# Variants of a minibinder against CcmA

The target is CcmA from Rhodobacterales, an integral membrane protein involved in cell shape determination.

Target sequence: MQTSSAQPSQQDRPAAGGGRSHFAAGAKIKGDLTVPGLIELLGELDGTVQADAIVIEAAGTVTGDLKADSITIKGRFEGRINGGAVKLLSGAKVSGEISYSSLNIESGAEVNSSCTRTG

Starting binder sequence: NNNPYGWKFNIEIEFATREAAEDQLRFIAEMARLTDRFYLRSFAQAFAEASVQPEIKAEFEALARRLQ

Every structure and outcome described here is a model's prediction, not an experimental measurement.

1. The binder with Q24->Y should bind the target less avidly than the starting design, which remains the running best. Binder Q24, in the first helix, hydrogen-bonds to the backbone of target H22 and A24 and rests against A24. The tyrosine variant cannot be placed reliably on the target, so its contacts are unknown. A plausible inference is that a bulky ring cannot reproduce the amide's bonds to the backbone.

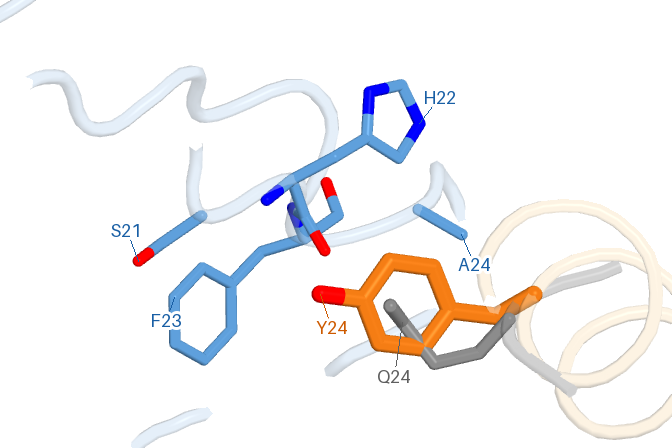
Q24->Y, overlaid on the earlier pose beside target S21, H22, F23 and A24, with the old side chain gray, the new one orange and target residues blue. Here and below, any dashes link polar atoms that lie close in one sampled model; the discussion ignores those that don't recur across predictions.

2. Introducing E14->I and D23->P into the binder is predicted to keep its affinity about the same, and neither change is retained. Position 14, on the binder's strand, bonds backbone to backbone with target K28, which isoleucine does as well as glutamate. Position 23, in the first helix, only grazes the target as either residue. Small packing gains at binder I13 and F15 may offset the loss of packing at W7 and of a backbone bond from A16 to target G26.

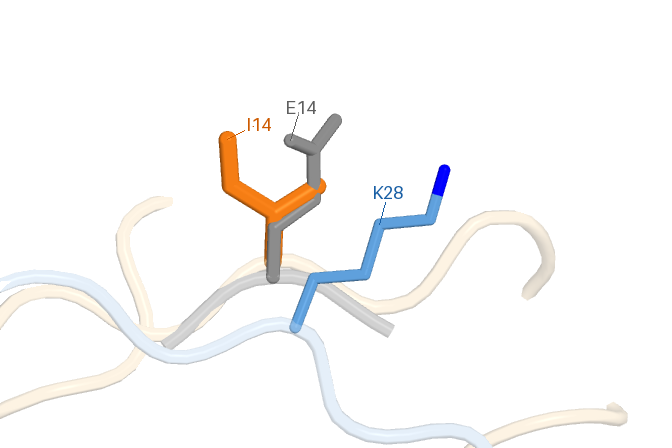
E14->I beside target K28, with the old binder overlaid on the new pose.

3. By the model's reckoning, the variant with I11->A and L40->Y is a far stronger binder than the running best, and it takes that place. On the strand, I11 touches target residues I29 through L33, whereas alanine touches only G31. In the second helix, L40 has no lasting contact, whereas tyrosine hydrogen-bonds to the backbone of target R20. The tyrosine may add an anchor and the alanine may relieve crowding, but their shares cannot be separated.

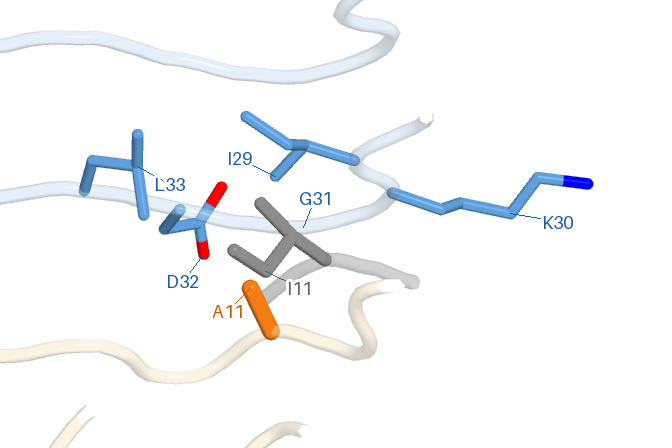
I11->A against target I29, K30, G31, D32 and L33.

4. Against the running best, Y5->I with E14->I is predicted to leave binding essentially unchanged, and the pair is set aside. Binder Y5, in the loop before the strand, brushes target G17 and P36, while isoleucine settles against target T34, V35, P36, A51 and D52. Position 14 again keeps its backbone bond. The broader loop contact brings no evident benefit, perhaps because ordering a segment near the chain's end has a cost.

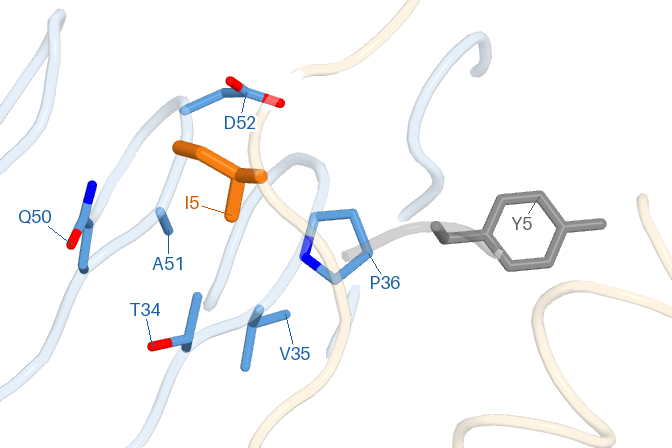
Y5->I near target T34, V35, P36, A51 and D52, with the old binder overlaid on the new pose.

5. What D36->E does, in the model, is reduce binding, so aspartate stays. D36 lies in the loop between the binder's helices and makes no persistent contact. Glutamate, one methylene longer, reaches target A15, and binder W7 regains a contact with target S21. These added contacts do not explain the decline.

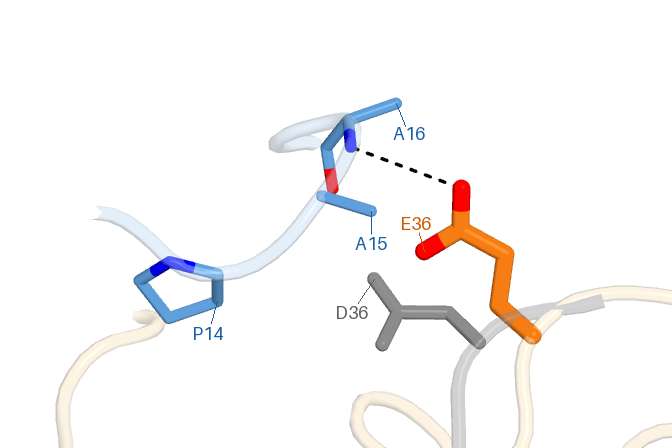
D36->E near target P14, A15 and A16.

6. The binder with F9->V should bind about as avidly as the running best, which stands. On the strand, F9 lies against target F23 and L33, while the smaller valine reaches only L33. The ring contact appears dispensable here, possibly because valine remains hydrophobic and is well suited to a strand.

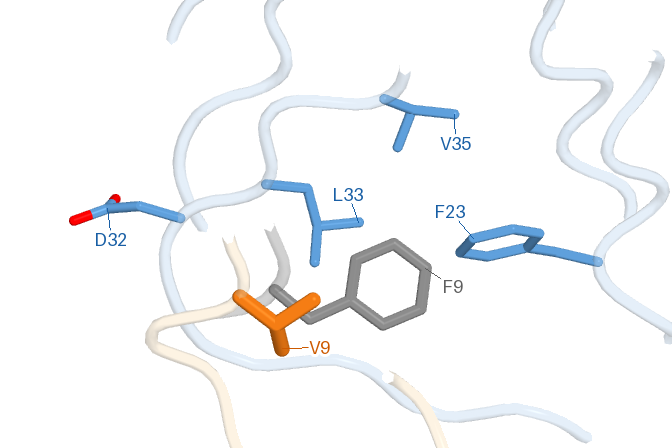
F9->V among target F23, D32, L33 and V35.

7. Introducing F9->I and I13->M lowers the binder's predicted affinity, and both are dropped. Like valine, isoleucine at position 9 keeps target L33 and loses F23. Further along the strand, methionine touches target I29 just as I13 does. Since valine tolerates the same loss at position 9, suspicion falls on methionine, which is more flexible than isoleucine, although this change is not tested alone.

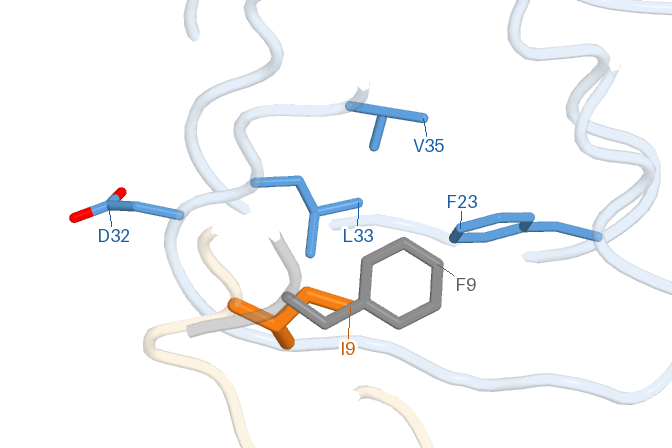
F9->I among target F23, D32, L33 and V35.

8. By the model's reckoning, the variant with E12->Q and Y39->S is about as good a binder as the running best, and does not replace it. Strand position 12 keeps its backbone bond to target K30. In the second helix, serine gives up the tyrosine's packing against target G19 and its hydrogen bond to target S21. Binder W7 now bonds to that S21, which may compensate.

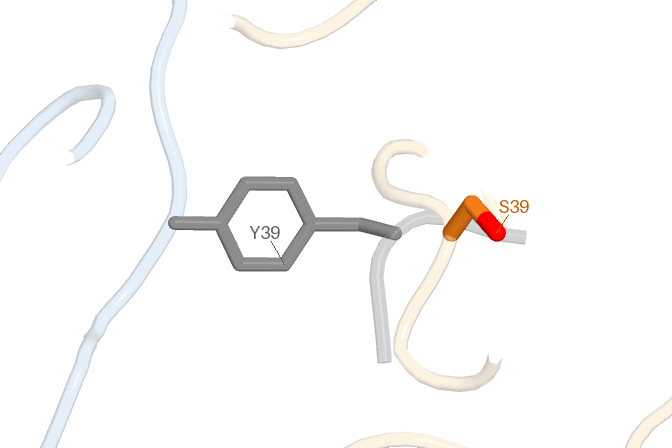
Y39->S, with the old binder overlaid on the new pose and no target residue near enough to draw.

9. Against the running best, F43->H with F47->Y is predicted to make a far poorer binder, and neither is kept. Both phenylalanines project from the second helix onto target F23, and F43 also meets target S21. The replacements keep these neighbours, so the difference probably lies in their chemistry. Each brings polar atoms to a hydrophobic contact, where shedding water would be costly, though either could account for most of the loss.

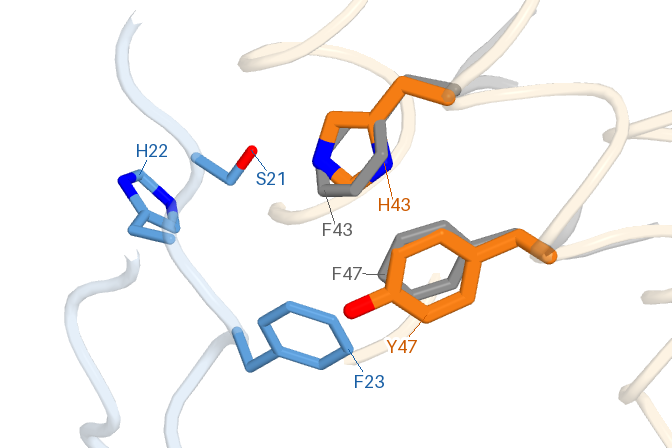
F43->H and F47->Y beside target S21, H22 and F23.

10. What W7->F does is boost predicted binding, and this variant becomes the running best. In the loop leading into the strand, both rings lie against target V35 and P36. Elsewhere, binder Y39 gains a hydrogen bond to the backbone of target G19. The smaller, wholly nonpolar ring may fit this hydrophobic patch better and allow Y39 to settle.

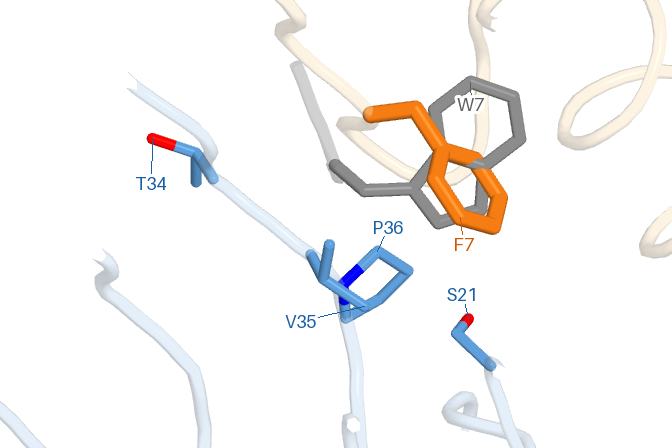
W7->F near target S21, T34, V35 and P36.

11. The binder with F27->Y and F47->I should bind more avidly than the running best, and both changes are carried forward. In the first helix, Y27 keeps the ring contact with target H22 and trades packing against target R20 for a hydrogen bond to its backbone. I47 still covers target F23, which binder I13 and Q24 now touch as well, although binder F7 loses target V35. The gain may come from the new bond, closer packing around F23, or both.

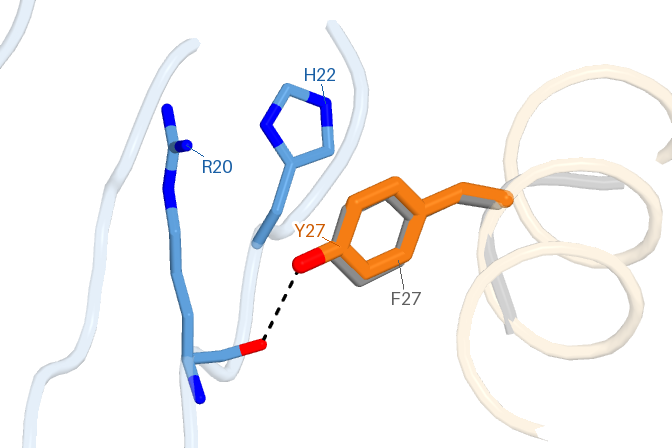
F27->Y beside target R20 and H22, with the old binder overlaid on the new pose.

12. Introducing E12->D and F38->S leaves the computed affinity about where it is, so the running best stands. Aspartate preserves the bond between the binder's backbone and that of target K30, which does not depend on side-chain length. Position 38, in the second helix, has no stable contact with the target as either residue, consistent with its tolerance.

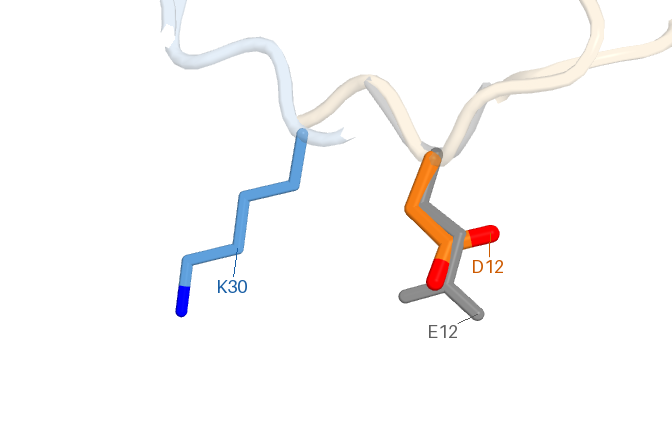
E12->D beside target K30.

13. By the model's reckoning, the E12->Q variant is about as good a binder as the running best, and glutamate stays. The backbone bond to target K30 persists. Because this lone change removes a negative charge, it suggests that attraction to the lysine contributes little.

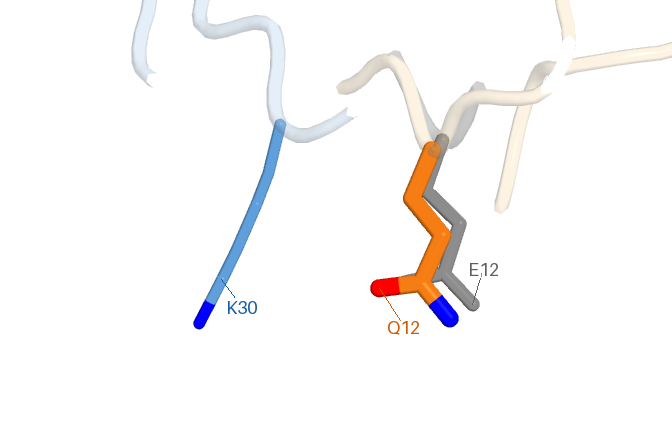
E12->Q beside target K30.

14. Against the running best, F7->I with I13->Y is predicted to give a much poorer binder, and the pair is discarded. F7 rests on target P36, whereas isoleucine only skims target T34, V35 and P36. Y13 keeps target F23 and I29 and adds A27, but binder E14, Q24 and F43 each lose a packing contact. The large, polar tyrosine may wedge the surfaces apart, and the looser loop contact may add to the damage.

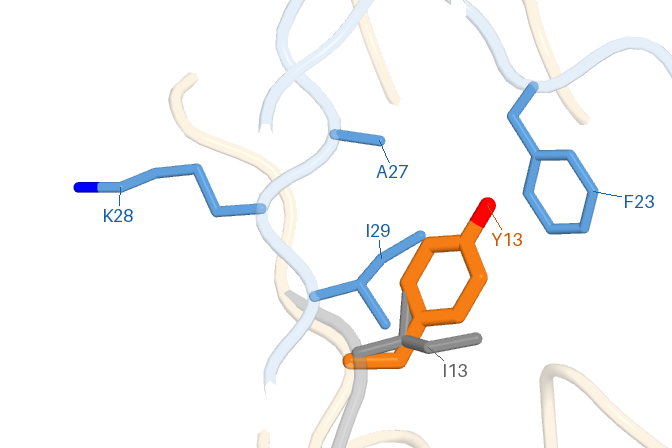
I13->Y among target F23, A27, K28 and I29.

15. What K8->E and N10->S do, in the model, is leave binding much as it is, and neither is adopted. These strand positions keep their backbone bonds to target T34 and D32, respectively, although position 8 no longer packs against T34. Tolerance of a charge reversal together with a shortened side chain suggests that the main chain does the work here.

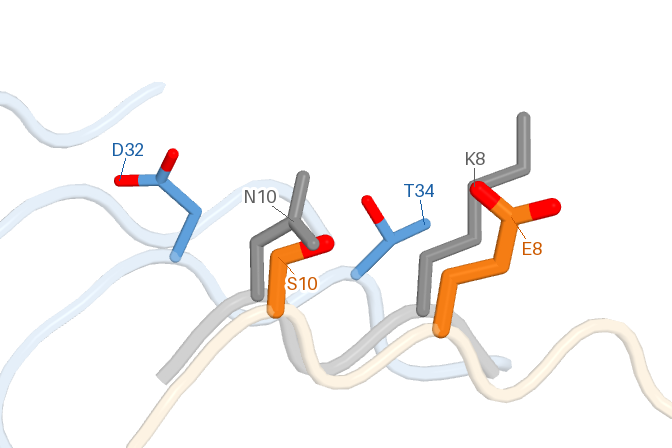
K8->E and N10->S opposite target T34 and D32.

16. The binder with Q24->N should bind about as avidly as the running best, which keeps glutamine. Asparagine makes the same hydrogen bonds to the backbone of target H22 and A24, and the same contacts with target F23 and A24. Set beside the tyrosine in variant 1, this suggests that a compact amide matters more than its exact reach.

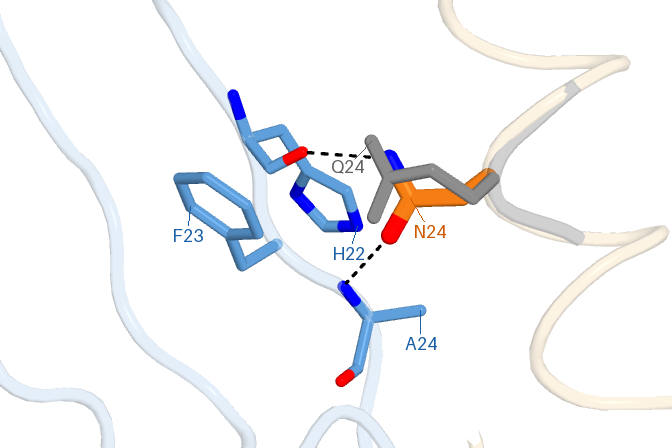
Q24->N beside target H22, F23 and A24.

17. Introducing Y27->E is expected to keep the binder's affinity roughly level, and tyrosine stays. Glutamate still touches target H22 and replaces the hydrogen bond to the backbone of target R20 with a salt bridge to its side chain. One polar link to this arginine seems able to stand in for the other.

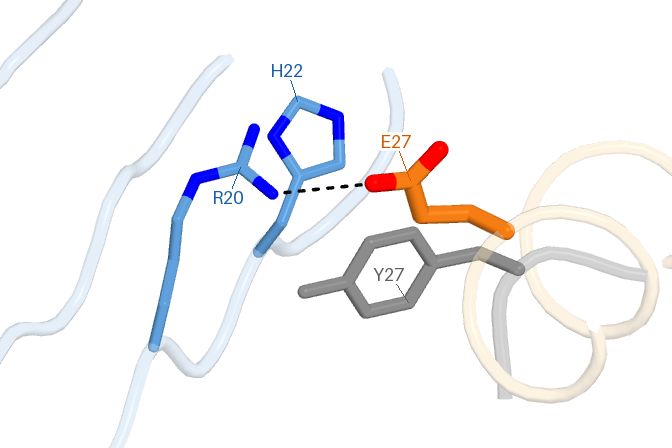
Y27->E beside target R20 and H22.

18. By the model's reckoning, the variant with F9->W and Y39->F is a weaker binder than the running best, and it is not kept. Tryptophan meets target F23, L33 and V35, as F9 does, but binder I13 and Q24 lose touch with F23, perhaps through crowding. Without its hydroxyl, position 39 loses hydrogen bonds to target S21 and the backbone of target G19 and P36. That may matter, although serine is tolerated in variant 8, where the tyrosine it replaces is less engaged.

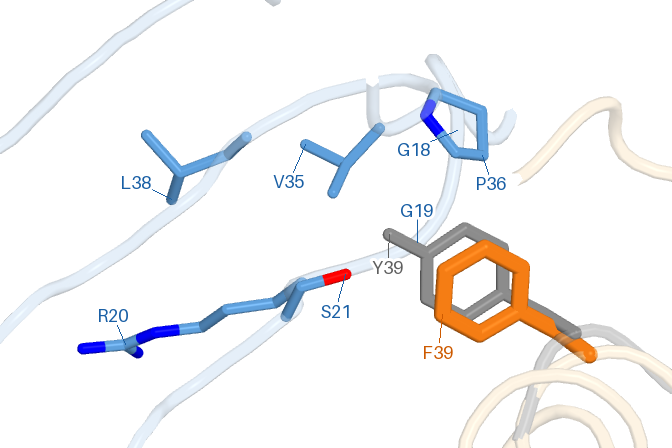
Y39->F near target G18, G19, S21 and P36.

The best design overall is variant 11, which carries W7->F, I11->A, F27->Y, L40->Y and F47->I. It is predicted to bind far better than the starting design, and its interface is modelled with confidence.

Final binder sequence: NNNPYGFKFNAEIEFATREAAEDQLRYIAEMARLTDRFYYRSFAQAIAEASVQPEIKAEFEALARRLQ

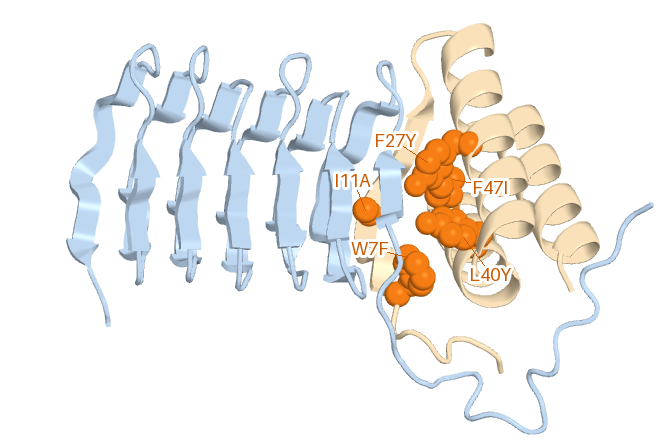
The final complex, with the target pale blue, the binder pale orange and the side chains that differ from the start as orange spheres.

The predictions favor a binder whose strand pairs with the target's, with backbone bonds from binder positions 8, 10, 12 and 14 to target T34, D32, K30 and K28, continued from loop residue A16 to target G26. The side chains at those strand positions tolerate the substitutions tried. Hydrophobic packing appears more selective: the preferred binder has phenylalanine or valine at 9 against target L33, isoleucine at 13 against target F23 and I29, and nonpolar F43 and I47 over target F23. At position 7, beside target P36, phenylalanine is favored over tryptophan.

Around this core, the predictions favor polar groups that reach the target's backbone or R20: an amide at binder position 24, tyrosine or glutamate at 27, and tyrosine at 40, tested together with a small alanine at 11. Binder Y39 adds further hydrogen bonds, though its necessity is uncertain. The predictions argue against tyrosine at 24 and glutamate at 36. On the less direct evidence of paired changes, they also discourage polar rings at 43 and 47, methionine or tyrosine at 13, isoleucine at 7, and tryptophan at 9 combined with phenylalanine at 39.